A minibinder against a TIGR03067 domain-containing protein from Gemmataceae

Target sequence, possibly one domain of the full protein: MFRSFVLAASVALSSAPVSADEKANKALVVLQGQWKVEKIVAAGEQVSAEDTAKLTFTFKDNQMIPSDNPKDVATVKLDPDRKPTWFDVTDRAKETMLGVYELSGDTLKICLADPGAERPKGFGSAKGSKTTYMVLKRASK

Starting design, 76 residues: MSQWNRIRLIVTMARLGRYVRKFLYGDEAEIPEEKAEEVKGLSPGEILDLILETLRDLEEVYEFIKRDEAALAAEA

Here is the predicted structure of the unmutated complex.
């Protein structure tokens, strides 16, 4: 009897609004495909064009896959009810980076905080911050 | 290794190298123009403080890489 009430409470918590899941899935569909990294800034340092030039990411379902190490797959979770839209990345090492993204045409902006750090409120990465900011362009197929 | 650890390593090493060059060469250091104000007018002791701060950041990157390697080894 008592154990049944605990299970019912757990099920109720897990039954979050279906419309949120539908919005997240629709946002993921728009992200699908390959994106070339145009710019990376971390803690006020822009990564050189040489180190940036070969880096692409592919979104496949909820997976984010880097071109230079395709086995290093990360899982993405979106919350499009937030502004900016939330963009959380959990890597193979089980470290989760809280972030935000903005999609405008073929330009994707992502800002991620280090694991354990506060979610970024915007797009950029100042000196002393625990953030990484990326600008990506959709790759031609 | 995650791309984020690689990015953090790259930018931390670039910053460290800039501060070390400034400490060693003073006004003759080759510093990108957009970074010149960051170190302008700093004493040798102040530059050494920036070097130590950057080494602490590098230690943090090392710990992330170490945890990442341990987690991947456990998967294998």

The site on the target included a hydrophobic patch formed by Ile40, Leu55, Phe57, Met64, Met97, Leu112 and Met134. Around it lay charged side chains, mostly in loops: acidic Glu45, Asp68, Glu95 and Asp114, and basic Arg92, Lys127 and Lys130. The binder laid its first helix across the patch, while its second reached target Glu45 and Lys127 and its third ran past target Arg92 and Asp114.

All structures and changes in binding described here were computed, not measured. Each step made substitutions in the best design so far, called the incumbent, and was compared with it.

Step 1 was Met1Leu/Arg18Glu. Binder Met1 had only grazed target Asn69, while Arg18, in the first helix, formed a salt bridge with target Glu45. The double mutation was predicted to compromise affinity severely. The variant could not be placed reliably on the target, so its contacts were unknown. Putting an acid opposite Glu45 was a plausible cause, although neither substitution was tested alone.

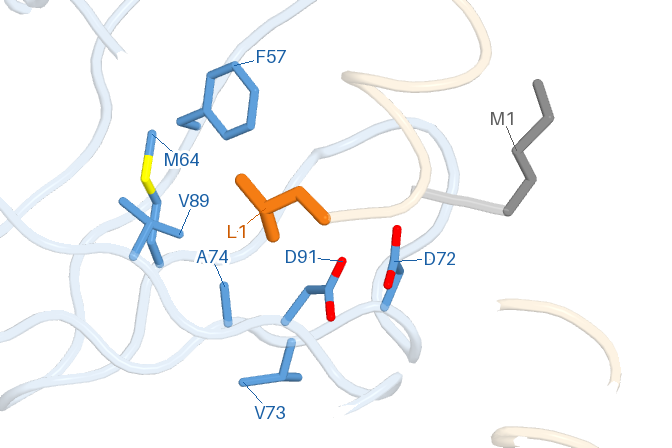
Met1Leu, overlaid on the earlier design's pose near target Phe57, Met64 and Asp72, with the old side chain gray, the new one orange and target residues blue. The close-ups each come from a single predicted structure, whose polar contacts are dashed; the text goes by what most predictions agree on, which may be fewer bonds.

Step 2 was Glu38Arg/Glu75Asp. Glu38, in the binder's second helix, paired with target Lys127 but also sat near the like charge of target Glu45. Glu75, in the third helix, paired with target Arg92. As far as modelled binding went, the change was highly detrimental, and no dependable bound structure emerged. Arginine may have turned attraction to Lys127 into repulsion, and the shorter aspartate may have reached Arg92 less easily.

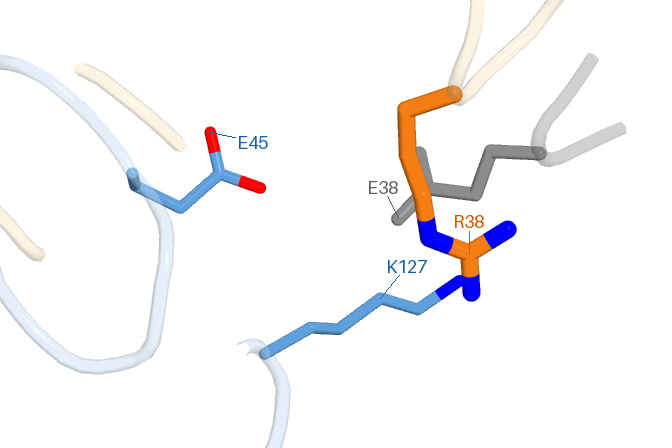
Glu38Arg with target Glu45 and Lys127.

Step 3 was Arg15Met/Glu38Tyr. Arg15, in the first helix, lay against target Lys127, bridged to target Glu45 and hydrogen-bonded to the backbone of target Ala43; binder Glu38 was the charge partner of Lys127. Predicted affinity went down sharply, leaving no trustworthy pose to inspect. Both replacements were uncharged, which suggested that this cluster of charges mattered, without showing which position mattered more.

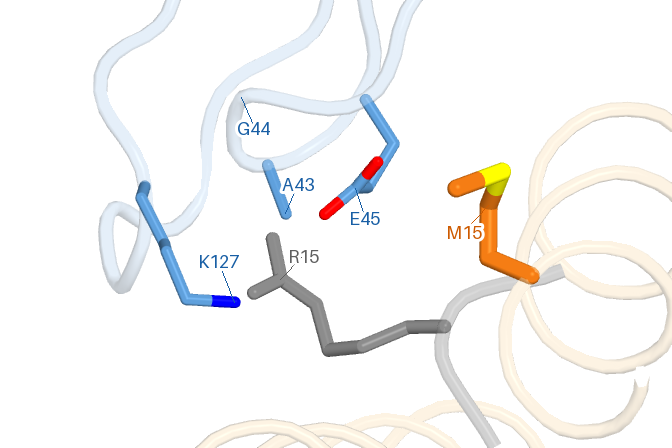
Arg15Met with target Ala43, Gly44, Glu45 and Lys127.

Step 4 was Trp4Leu/Glu38Asp. Trp4, in the first helix, nestled among target Phe57, Met64, Met97, Leu112 and Met134, and Glu38 paired with target Lys127. With these substitutions in place, computed binding was weaker than for the incumbent. Asp38 kept the salt bridge, but Leu4 reached only Met97 and Met134. Binder Met1 moved against target Phe57, Pro66 and Ala74. The likeliest reading was that leucine, though hydrophobic, was too small to replace the indole ring.

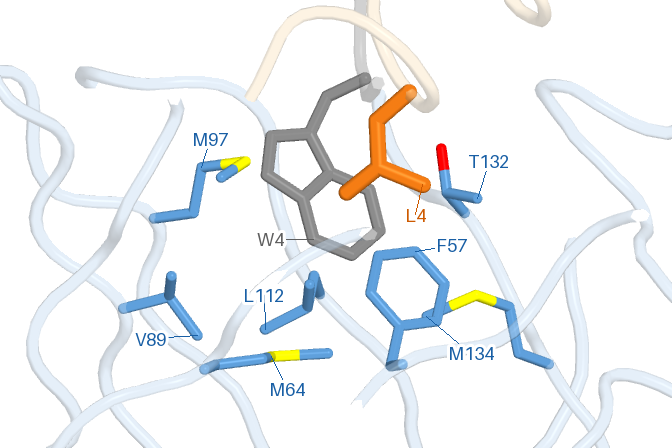
Trp4Leu among target Phe57, Met64, Met97, Leu112 and Met134.

Step 5 was Tyr19Trp/Glu75Gln. Tyr19, in the first helix, hydrogen-bonded to target Lys127, and Glu75 bridged to target Arg92. What followed for predicted binding was impairment. Trp19 found no lasting partner, and Gln75 made a hydrogen bond to the Arg92 backbone in place of the salt bridge. Losing either the tyrosine hydroxyl or the glutamate charge could have been responsible.

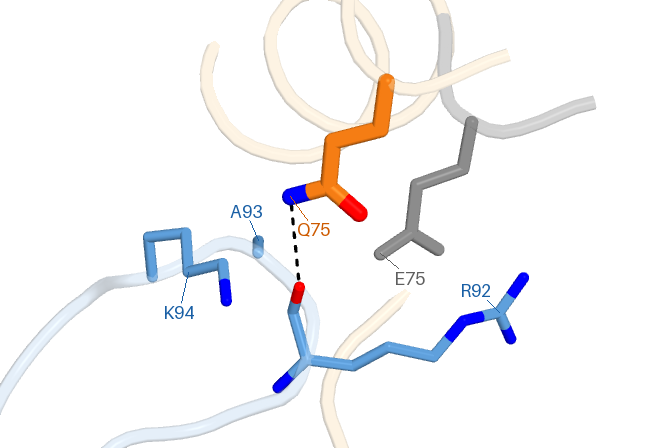
Glu75Gln with target Arg92, Ala93 and Lys94.

Step 6 was Gln3Ile/Lys35Thr. Gln3, in the first helix, rested on target Leu55, Phe57 and Pro66 and hydrogen-bonded to target Asp68. Lys35, in the second, engaged target Glu45 and the Gly44 backbone. The model expected binding to rise, and this variant became the incumbent. Ile3 kept the nonpolar neighbours and made a backbone hydrogen bond to target Asp72, while binder Trp4 gained target Val89. Thr35 made no steady contact, and binder Glu75 lost its salt bridge. The gain probably came from matching a branched hydrocarbon to a nonpolar surface, though Ile3 was not isolated.

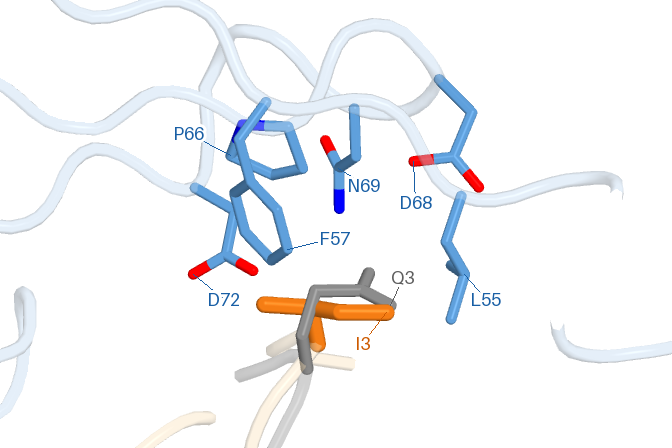
Gln3Ile with target Leu55, Phe57, Pro66, Asp68 and Asp72.

Step 7 was Arg6Asn/Arg67Ile/Leu72Tyr. Arg6, in the first helix, paired with target Asp68. In the third, Arg67 paired with target Glu95 and Leu72 leaned on target Arg92. The triple mutation was predicted to compromise affinity greatly, and it gave no reliable placement. Removing positive charges opposite target acids was a reasonable explanation, but the bulkier tyrosine could also have contributed.

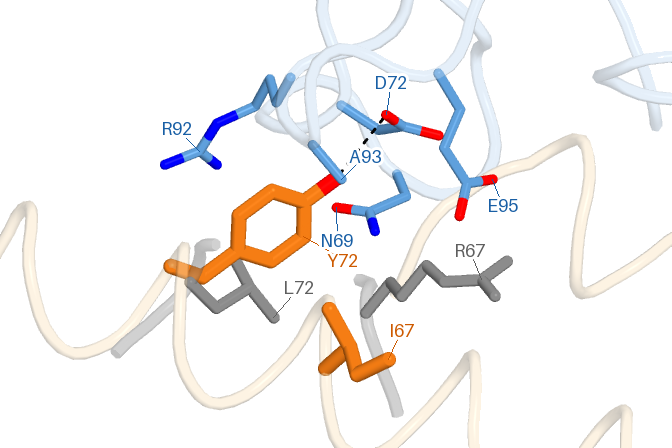
Leu72Tyr and Arg67Ile with target Arg92, Ala93 and Glu95.

Step 8 was Arg8Phe, at a first-helix position that lay against target Asp114 and formed a salt bridge with it. For modelled binding, the substitution was detrimental. Phe8 only brushed target Met97, Asp114 and Thr132. A rigid aromatic ring may have suited this partly polar spot poorly, and in this design the substitution also left Asp114 without a salt bridge from the binder.

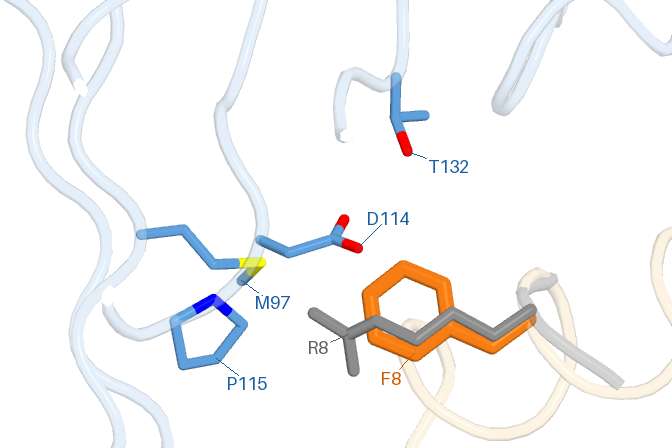
Arg8Phe with target Met97, Asp114, Pro115 and Thr132.

Step 9 was Phe64Arg, in the third helix, where the phenyl ring had rested on target Pro115. Predicted affinity went up, and the substitution was carried forward. Arg64 stayed against Pro115 and added a salt bridge to target Asp114, while binder Arg15 regained its pairing with target Glu45. Arginine seemed to suit the position because its long stem could cover the proline while its charged tip met the neighbouring acid.

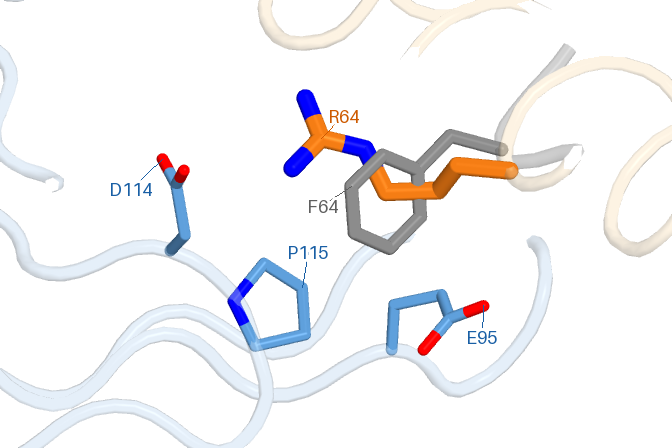
Phe64Arg with target Glu95, Asp114 and Pro115.

Step 10 was Ala14Lys/Thr35Lys/Asp68Glu. Ala14, in the first helix, scarcely reached target Glu45, and Thr35 had no regular partner. The binder's own Asp68, in the third helix, touched target Ala93 and sat close to the acidic target residues Asp91 and Glu95. With these substitutions in place, computed binding was stronger, giving a new incumbent.

Lys14 hydrogen-bonded to the backbone of target Gln46, and the restored Lys35 recovered its bonds to target Gly44 and Glu45. Glu68 kept Ala93 without the close approach to the acids. Binder Glu38 lost its bridge to target Lys127, and Arg64 slipped off target Pro115. Better engagement of the Glu45 loop and less repulsion could both have helped, but their shares could not be separated.

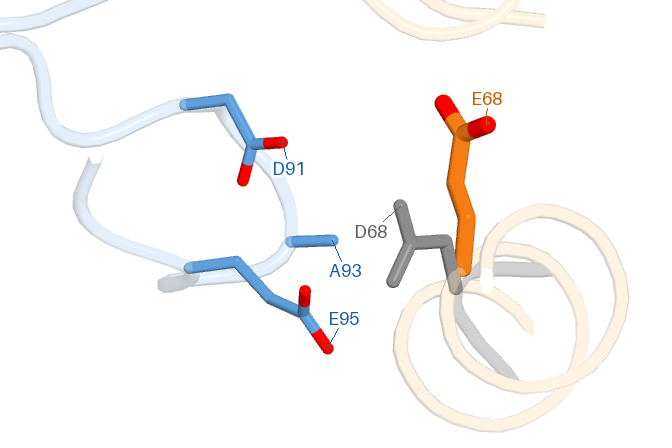
Binder Asp68Glu with target Asp91, Ala93 and Glu95.

Step 11 was Arg15Ala/Arg67Glu. Arg15 had contacted target Ala43, Glu45 and Lys127, and Arg67 had paired with target Glu95. The predicted consequence for binding was impairment. Ala15 hardly reached Glu45, Glu67 had no stable contact, and a new bridge from binder Lys14 to target Asp51 did not make up the difference. As in steps 3 and 7, the loss of arginines facing acids was the probable cause.

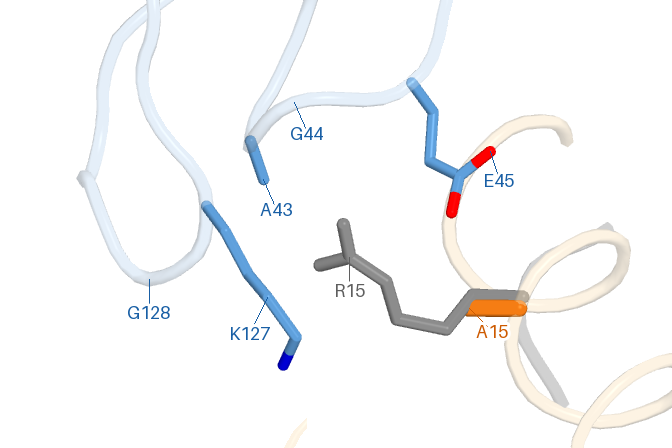
Arg15Ala with target Ala43, Gly44, Glu45 and Lys127.

Step 12 was Ile3His/Ile7Phe. Ile3 sat on target Leu55, Phe57 and Pro66, and Ile7, a helical turn away, on target Ile40. The model expected binding to fall. Yet His3 kept its neighbours and added hydrogen bonds to target Asp68 and Asp72, while Phe7 extended to target Val47 and Leu55. The contacts did not explain the loss.

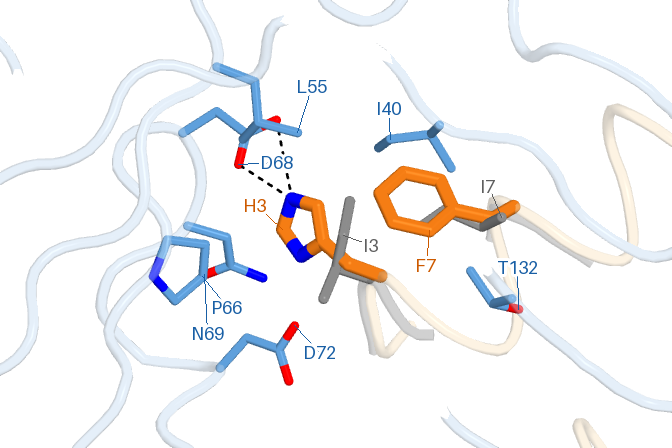
Ile3His and Ile7Phe with target Ile40, Leu55, Pro66, Asp68 and Asp72.

Step 13 was Ile7Gly, at the same position facing target Ile40. The mutation was predicted to compromise affinity. Gly7 made no persistent contact, and binder Ile3 lost touch with target Pro66. Glycine probably left a gap in the hydrophobic interface, and its flexibility may also have loosened the helix.

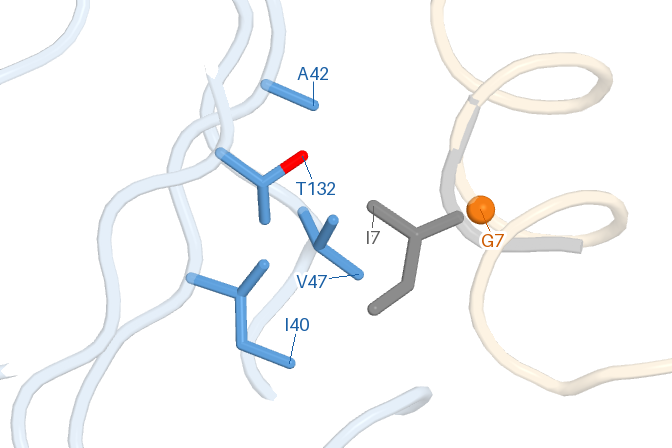
Ile7Gly with target Ile40, Ala42, Val47 and Thr132.

Step 14 was Ile3Val/Lys14Ala. Ile3 covered target Leu55, Phe57 and Pro66, and Lys14 bonded to the backbone of target Gln46. As far as predicted binding went, the pair was neutral, and the incumbent stayed. Val3 reproduced the isoleucine contacts, Ala14 had no steady partner, and binder Ile10 and Tyr19 picked up target Asp51 and Lys127, respectively. Unless opposing effects cancelled, a smaller branched residue sufficed at position 3 and the Lys14 bond added little.

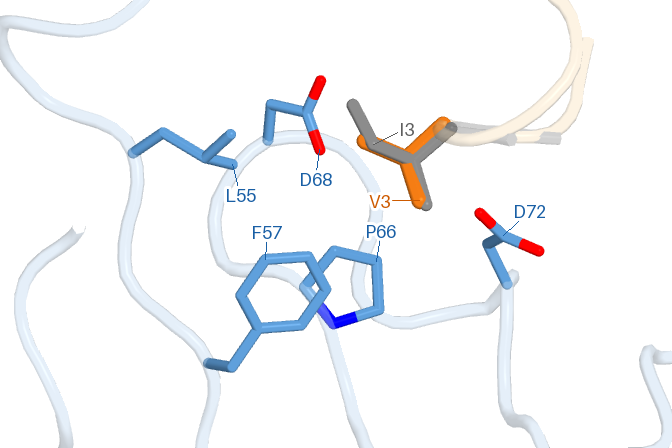
Ile3Val with target Leu55, Phe57, Pro66 and Asp72.

Step 15 was Arg8Asn/Val11Leu/Glu60Tyr. Arg8 now contacted target Asp114, Lys130 and the Thr131 backbone. Val11, also in the first helix, lay on target Ala42 and Glu45, and Glu60, in the third, bridged to Lys130. Predicted affinity went down. Asn8 made only glancing contacts, Leu11 added target Val47, and Tyr60 met Asp114 and the backbone of target Pro115. The new contacts may not have repaid the lost pairing with Lys130, but no single substitution could be blamed.

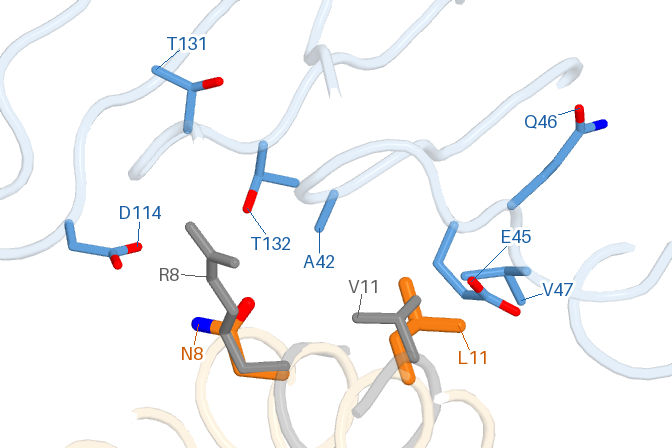
Arg8Asn and Val11Leu with target Ala42, Glu45, Val47, Asp114 and Thr132.

Step 16 was Lys66Arg, at a third-helix position without a regular target contact. With it in place, modelled binding was about the same as for the incumbent, which was retained. Arg66 was equally unengaged, so keeping the charge at a position off the interface presumably changed little.

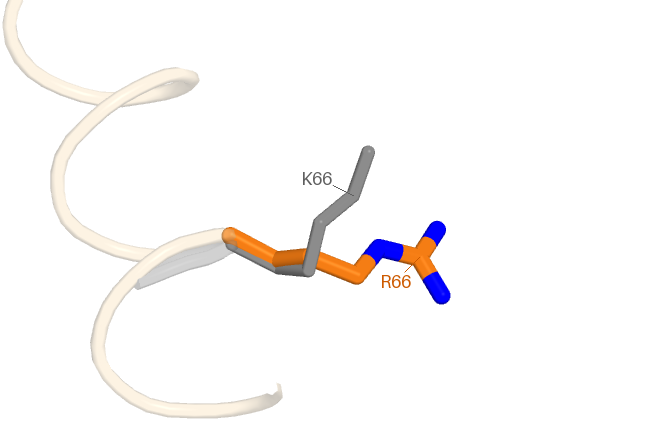
Lys66Arg, with no target residue near enough to be drawn.

Step 17 was Arg8Met, replacing the arginine that engaged target Asp114, Lys130 and Thr131. The prediction was no net effect on binding, and the incumbent stood. Met8 only skimmed target Ala42, Asp114 and Thr132, while binder Arg64 settled back onto target Pro115. The Arg8 salt bridge thus appeared dispensable here. The contrast with step 8 could reflect the flexibility of methionine, or the presence by now of Arg64 as another partner for Asp114.

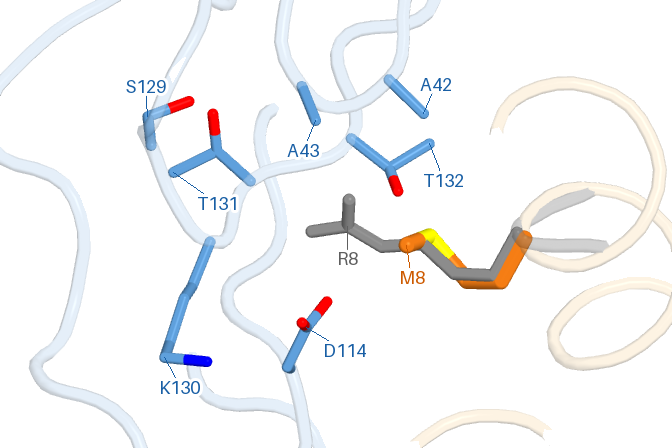
Arg8Met with target Ala42, Asp114, Lys130, Thr131 and Thr132.

The best design was the one from step 10, predicted to bind far better than the start and with a confidently modelled interface. It carried Gln3Ile/Ala14Lys/Phe64Arg/Asp68Glu, position 35 having returned to lysine.

Final sequence: MSIWNRIRLIVTMKRLGRYVRKFLYGDEAEIPEEKAEEVKGLSPGEILDLILETLRDLEEVYERIKREEAALAAEA

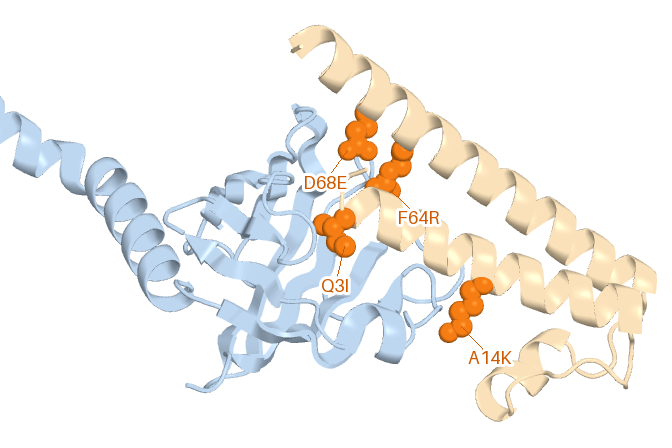
The final complex, with the target pale blue, the binder pale orange and side chains that differ from the start as orange spheres.

The predictions favored a hydrophobic anchor on the binder's first helix: tryptophan at position 4 in the patch around target Phe57 and Met97, isoleucine or valine at 3 against target Leu55 and Pro66, and isoleucine at 7 against target Ile40. Variants with leucine at 4, glycine at 7, or histidine at 3 together with phenylalanine at 7 fared worse.

Around that anchor, they favored basic side chains facing the target's acids. The clearest case was arginine at binder position 64, beside target Asp114. Support for Arg15, Arg18 and Lys35 around target Glu45, Arg6 at target Asp68, and Arg67 at target Glu95 came only from combined substitutions, as did support for Glu60 opposite target Lys130 and glutamate at binder position 68. Position 8 accepted methionine with Arg64 present, and positions 14 and 66 appeared tolerant. The main thing to avoid was removing or reversing charges around the anchor, especially near target Glu45 and Lys127: every one of the largest predicted losses involved removing or reversing an interface charge.